# Fitting a nanobody to a Chordin VWFC domain

A phenylalanine follows a pair of prolines in a loop of our target, a VWFC domain of Xenopus laevis Chordin. The starting binder, a 125-residue nanobody, gathers hydrophobic side chains around its ring.

Target sequence: EGCFFDGDRSWKAAGTRWHPFVPPFGLIKCAICTCKGSTGEVHCEKVTCPKLSCTNPIRANPSDCCKQCP

Starting nanobody: EVQLVESGGGVVQPGGSLRLSCAASGFTVGSSSMYWYRQAAGIERELIAAIAFGDLTLYVDSVKGRFTISRDNSENTMYLQMNSLRAEDTGLYYCARSSSRGGRLIFKESAMDSWGQGTLVTVSS

Predicted complex (target, then binder):
Amino acid sequence: EGCFFDGDRSWKAAGTRWHPFVPPFGLIKCAICTCKGSTGEVHCEKVTCPKLSCTNPIRANPSDCCKQCP
Amino acid sequence: EVQLVESGGGVVQPGGSLRLSCAASGFTVGSSSMYWYRQAAGIERELIAAIAFGDLTLYVDSVKGRFTISRDNSENTMYLQMNSLRAEDTGLYYCARSSSRGGRLIFKESAMDSWGQGTLVTVSS
């Protein structure tokens, strides 16, 4: 069982979770996709970022979806 | 009938700002993935920004940090705020909708089922 992800045109094993890589956007770290092995469907949702209490949150890497406190 | 109408284009100096609107009818903007494309003279239309499920926003590197996509369900309108405009941003800007259910991202231009007529943005000194 598995899913075909049209965004990168690759096969995903059932139950896997991944950040989609989709031209022209590249790696979409703010989305997380899962393979519904029972139906072969790919379902994606937005990554939920935690609320922060600091006054100057930063991303550890510029490409990170979520900020963190320094 | 699904219709998309862009507006807000114009002539602006480098470094300036414009806000484009994409007024929708025949569907609710919040229920679909929606996209901004642009086309400069002599080249193929390019996808530059998208808004999808959970108001996930996506941008290509050339506009990231300068452009902001958003939508307002009460006005049934998608927006593109363009700041720090450059000469290379000149072109026709189109909004588009994919037919996918649930706001699923579709990345092929051929999968867009509705397009606006375009609004012209000219960035010149």

The structures and binding effects described here, however plausible, are computed rather than measured. Numbering is sequential along each chain and follows no antibody scheme. Every replacement is in the nanobody, and each mutant is built from and compared with the current lead, the best design so far.

## Mutant 1

In CDR2, Phe53 rests against target Cys44, Glu45 and Lys46, while Tyr59 grazes target Phe25. Would F53H with Y59I hurt how this binder sticks?

Prediction: Yes, it is expected to hurt, so the starting design stays. No reliable pose emerges to show which replacement is responsible.

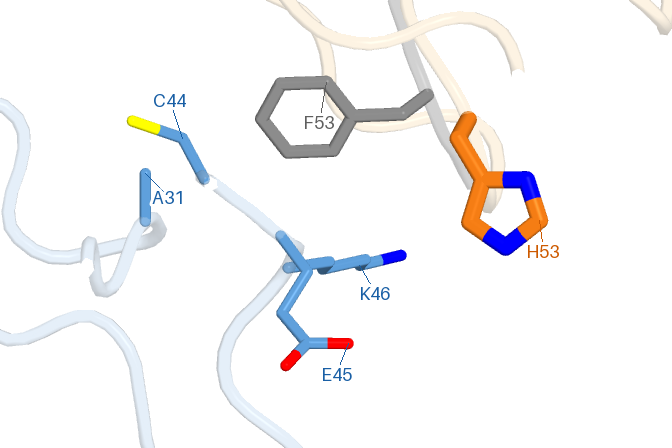
F53H beside target Ala31, Cys44, Glu45 and Lys46, with the old side chain gray, the new one orange and target residues blue. Only one of the repeated predictions is pictured each time, with dashes for its possible hydrogen bonds; the discussion ignores those that don't recur across predictions.

## Mutant 2

Ser33 in CDR1 has no steady target contact, and Phe53 lies along target Cys44 to Lys46. If the binder carried S33D and F53W, would binding get stronger?

Prediction: Yes, it should get stronger, and this becomes the current lead. Trp53 keeps target Cys44 and Glu45 but trades Lys46 for Ala31, while Asp33 finds no steady partner. Either the larger ring or an indirect effect of the aspartate could be helping.

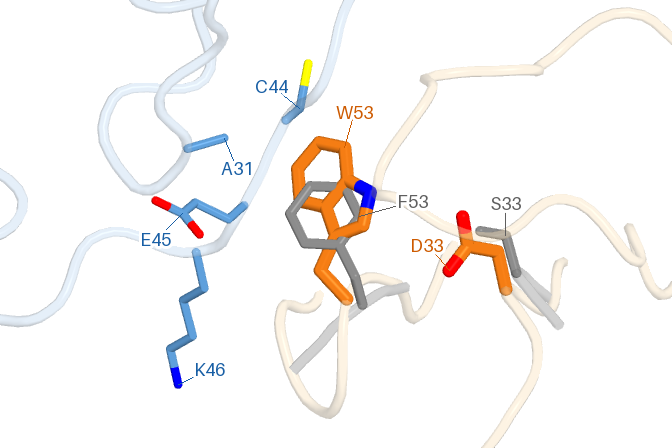
F53W and S33D, shown with target Ala31, Cys44, Glu45 and Lys46.

## Mutant 3

Trp53 covers target Ala31, Cys44 and Glu45, and Gly103 in CDR3 shares a backbone-to-backbone hydrogen bond with that cysteine. Would W53F with G103R disrupt binding?

Prediction: No, modelled binding is slightly enhanced, and both replacements carry forward alongside Asp33. Phe53 recovers its original contacts. Arg103 keeps the backbone bond and leans on target His43 and Cys44, though its share of the small gain is not isolated.

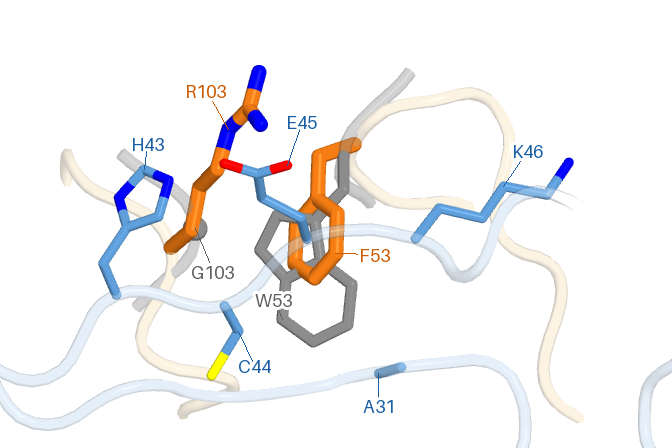
W53F and G103R, shown with target Ala31 and His43 through Lys46.

## Mutant 4

Arg103 touches target His43 and Cys44, and Lys108 in CDR3 forms a salt bridge with target Asp6. Does R103N with K108R tend to improve or spoil binding?

Prediction: It seems to do neither, and the current lead stays. Asn103 touches target His43 and adds a hydrogen bond to the Cys44 backbone, but loses the packing there. Arg108 keeps the salt bridge while nearing the like charge of target Arg9. Gains and costs may cancel.

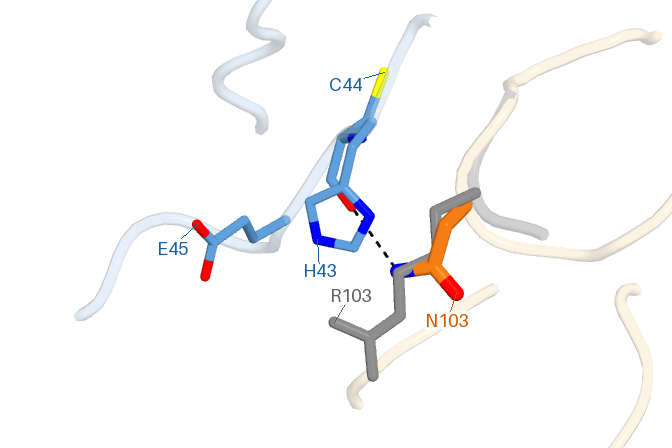
R103N beside target His43, Cys44 and Glu45.

## Mutant 5

Arg103 lies against target His43 and Cys44, and Phe107 in CDR3 against target Val22 and Phe25. Would R103T with F107M hurt binding?

Prediction: No, likely no real effect, and neither is kept. Thr103 retains target His43 and the backbone bond, while Met107 reaches only target Phe25. New packing elsewhere, including binder Leu105 on target Phe5, may compensate.

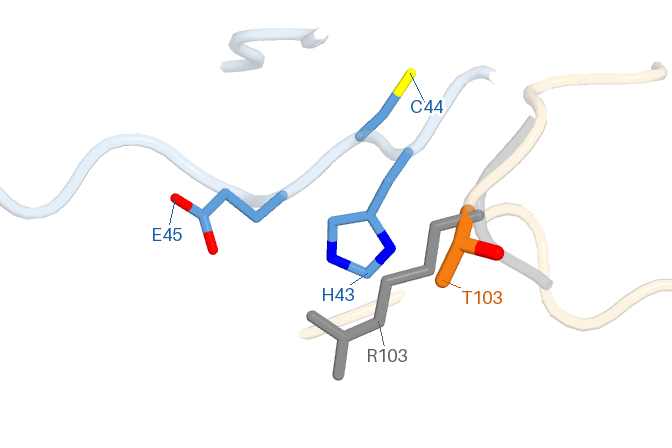
R103T beside target His43, Cys44 and Glu45.

## Mutant 6

Ala52 in CDR2 makes no lasting target contact, and Lys108 pairs with target Asp6. If the binder carried A52I and K108R, would it bind more strongly?

Prediction: Yes, computed binding strengthens, making this the current lead. Ile52 has no steady partner either, and Arg108 bridges to target Asp6 near Arg9. Binder Asp55 gains a salt bridge to target Lys46, which loses its contacts with binder Gly54 and Leu56. Since K108R brought no net gain in mutant 4, Ile52 may be helping by reshaping CDR2.

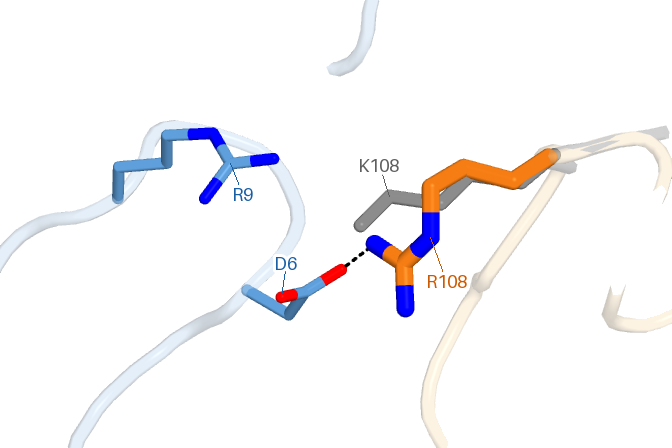
K108R beside target Asp6 and Arg9.

## Mutant 7

Phe53 spans target Cys44 to Lys46, while Arg103 now rests only on target His43 and retains its backbone bond. Would F53W with R103T disrupt binding?

Prediction: No, binding looks undisturbed, and the current lead stands. Trp53 adds target Ala31, and Thr103 keeps the arginine's contacts. The extra ring surface apparently offers little here.

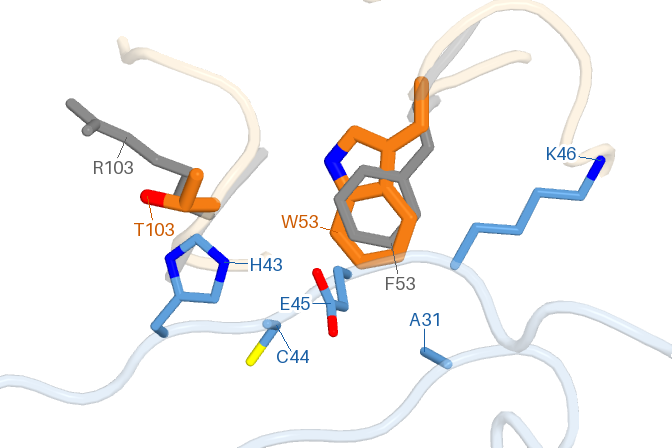
F53W and R103T, shown with target Ala31 and His43 through Lys46.

## Mutant 8

Leu58 in CDR2 nestles against target Phe25 and Ile28, and Arg103 meets target His43 and the Cys44 backbone. Does L58W with R103W tend to improve or spoil binding?

Prediction: It is expected to spoil binding badly, and both are dropped. The complex cannot be modelled with confidence. Crowding around target Phe25 is plausible, since tryptophan is much larger than leucine, but either replacement could be responsible.

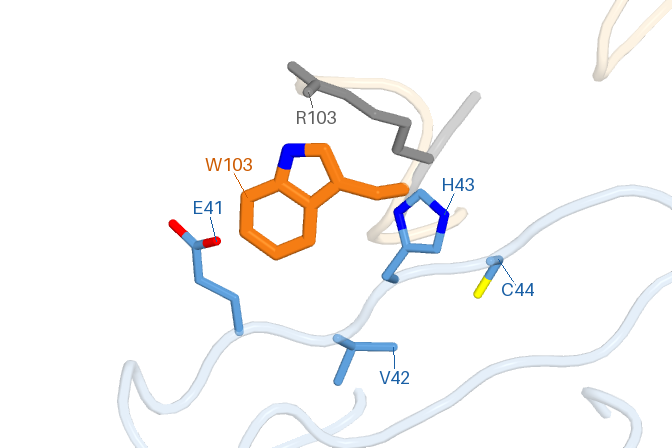
R103W, shown with target Glu41, Val42, His43 and Cys44.

## Mutant 9

Asp55 in CDR2 pairs with target Lys46, and Phe107 covers target Val22, Phe25 and Ile28. Would D55W with F107I hurt how the binder sticks?

Prediction: Yes, it is predicted to hurt greatly, so neither is kept. The pose shifts. Trp55 lies on target Glu45 and Lys46, which binder Phe53 no longer reaches. Ile107 gains a backbone hydrogen bond to target Asp6 but retains only Val22 of the hydrophobic patch. The lost salt bridge and the lost packing may both matter.

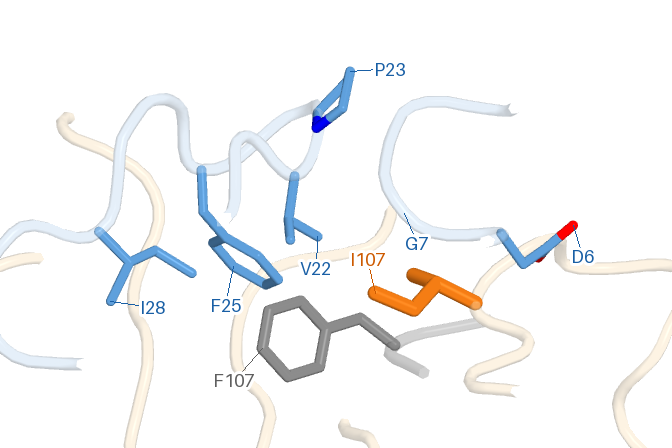
F107I, shown with target Asp6, Val22, Phe25 and Ile28.

## Mutant 10

Ser98 in CDR3 has no stable target contact, while Arg103 touches target His43 and bonds to Cys44. With S98T and R103N, would binding get stronger?

Prediction: No, it should stay about the same, and the current lead remains. Thr98 also lacks a partner, and Asn103 keeps just the backbone bond. Binder Arg101 gains a salt bridge to target Glu41, and binder Arg104 bonds to the target Val42 backbone, perhaps offsetting the lost packing.

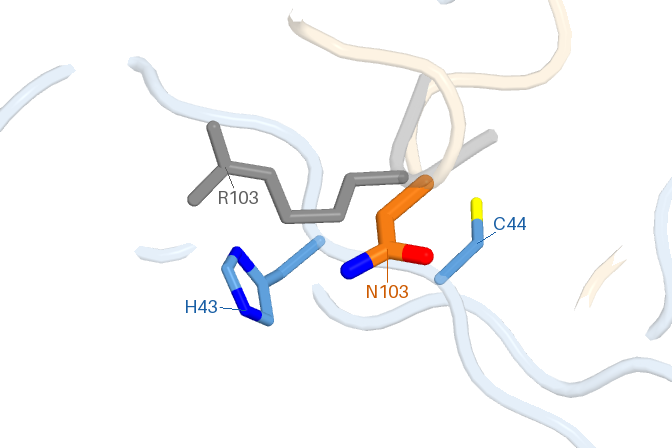
R103N beside target His43 and Cys44.

## Mutant 11

Phe53 and Arg103 share a target strand, the ring over Cys44 to Lys46 and the arginine at His43 and Cys44. Would F53H with R103M disrupt binding?

Prediction: No, modelled binding looks undisturbed, though neither is adopted. His53 loses steady contact, and both the backbone bond at 103 and the Asp55 salt bridge disappear. Met103, however, settles onto target Cys44, Glu45 and Lys46. Its flexible hydrophobic chain may stand in for the phenylalanine, an option mutant 1 lacks.

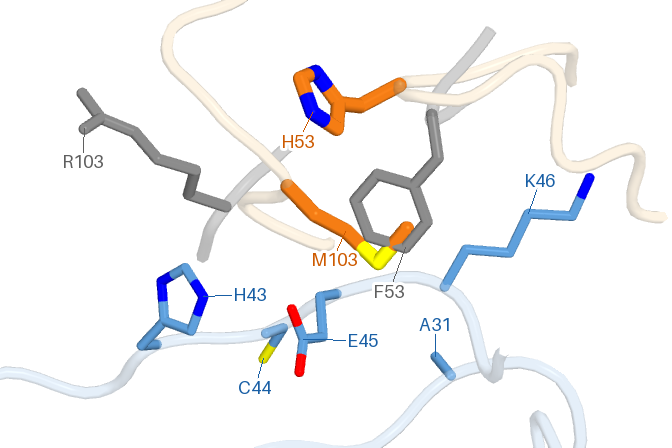
R103M and F53H, shown with target Ala31 and His43 through Lys46.

## Mutant 12

Leu58 and Phe107 both touch target Phe25 and Ile28, and Phe107 also reaches target Val22. Does L58V with F107L tend to improve or spoil binding?

Prediction: It seems to do neither, leaving the current lead in place. Val58 keeps the leucine's partners, and Leu107 holds target Val22 and Phe25. Smaller hydrophobic residues appear adequate while target Phe25 stays covered.

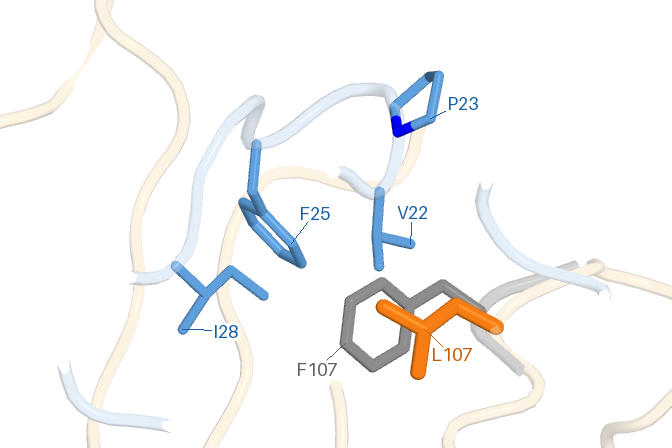
F107L beside target Val22, Pro23, Phe25 and Ile28.

## Mutant 13

Leu56 in CDR2 sits against target Cys30, and Arg103 against target His43. Would L56I with R103V hurt binding?

Prediction: Yes, it is expected to hurt, and both are discarded. Ile56 keeps target Cys30 and adds Lys46. Val103 retains the backbone bond and moves its packing to target Cys44. These contacts do not explain the loss.

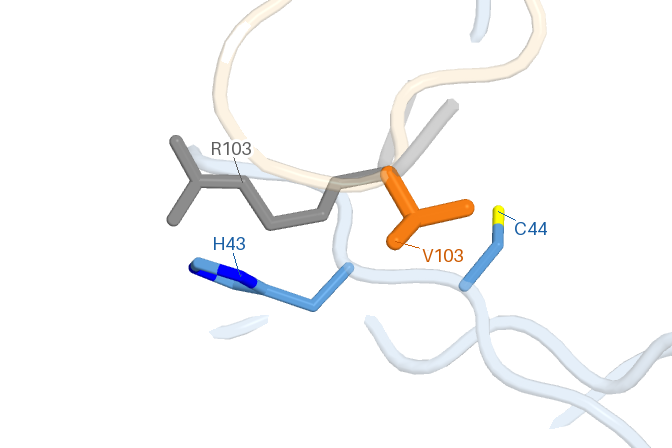
R103V beside target His43 and Cys44.

## Mutant 14

Arg103 leans on target His43, while Arg108 pairs with target Asp6 close to Arg9. If the binder carried R103T and R108S, would binding get stronger?

Prediction: No, it would likely stay about the same, and neither is kept. Thr103 preserves the existing contacts, but Ser108 makes no steady ones. The salt bridge seems to be worth little overall, perhaps because water competes for the charges or target Arg9 offsets the attraction.

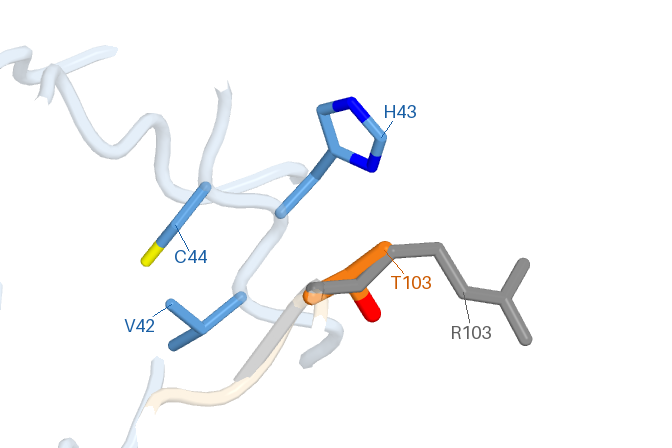
R103T beside target Val42, His43 and Cys44.

## Mutant 15

The side chain of Arg103 meets target His43, and that of Arg108 meets target Asp6. Would restoring the starting residues, through R103G and R108K, disrupt binding?

Prediction: No, computed binding looks undisturbed, and the current lead stays. Gly103 still bonds to the target Cys44 backbone, while Lys108 only brushes target Asp6. This mutant differs from the start solely by S33D and A52I, suggesting that this pair supplies most of the predicted gain.

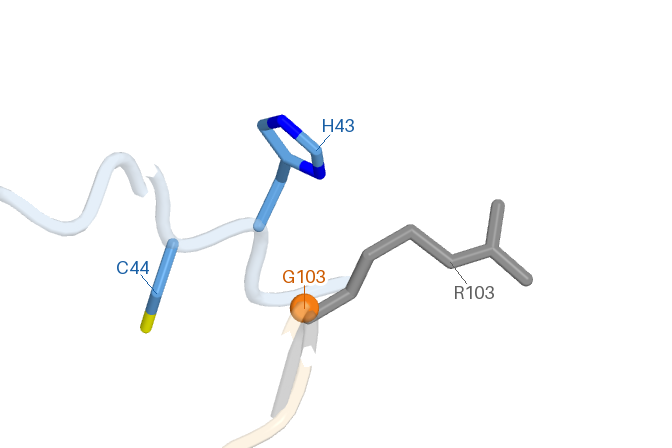
R103G beside target His43 and Cys44.

## Mutant 16

Arg103 contacts target His43 and the Cys44 backbone, while its CDR3 neighbor Arg104 skims target Phe5 and Val42. Does R103I with R104M tend to improve or spoil binding?

Prediction: It appears to do neither, and the pair is not adopted. Ile103 and Met104 reproduce the old contacts, so neither positive charge seems necessary.

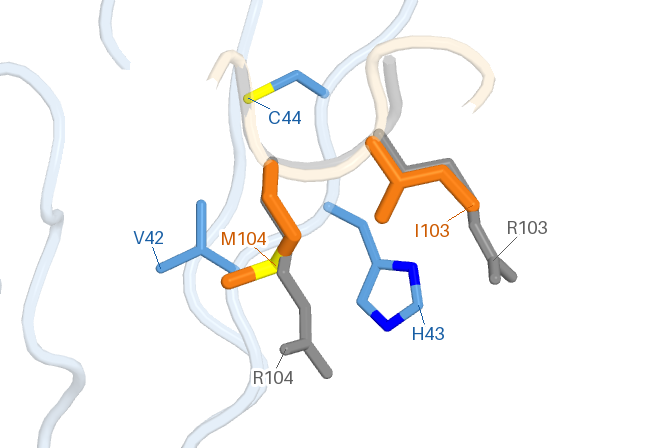
R103I and R104M, shown with target Val42, His43 and Cys44.

## What this target wants from a binder

The best design is mutant 6, which carries S33D, A52I, G103R and K108R. It is predicted to bind far better than the start, with moderate confidence in the modelled interface.

Final nanobody: EVQLVESGGGVVQPGGSLRLSCAASGFTVGSSDMYWYRQAAGIERELIAAIIFGDLTLYVDSVKGRFTISRDNSENTMYLQMNSLRAEDTGLYYCARSSSRGRRLIFRESAMDSWGQGTLVTVSS

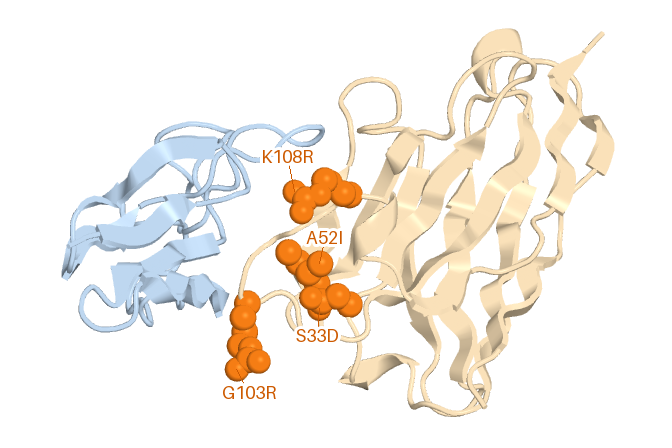
The final complex, with the target pale blue, the binder pale orange and side chains that differ from the start as orange spheres.

The predictions favor a hydrophobic cradle for target Phe25 and its loop, built from binder Leu47, Ala50, Leu58, Val60 and Phe107. Valine is tolerated at 58, as are leucine and methionine at 107, and all keep contact with that ring. Binder Leu56 adds packing on target Cys30, and binder Leu105 on target Pro20 and Cys44.

Along target Cys44 to Lys46, they favor cover from phenylalanine or tryptophan at binder position 53, or possibly methionine at 103. Otherwise, position 103 mainly offers a backbone hydrogen bond and accepts many side chains. The salt bridges from binder Asp55 and Arg108 can each be lost without a clear predicted cost. Binder Asp33 and Ile52 are worth keeping together, although direct contacts do not explain their benefit.

The predictions disfavor L58W with R103W and D55W with F107I most strongly, followed by F53H with Y59I and L56I with R103V. No single replacement in these pairs can be blamed, but they suggest caution about adding bulk at binder positions 55 and 58 or uncovering target Phe25.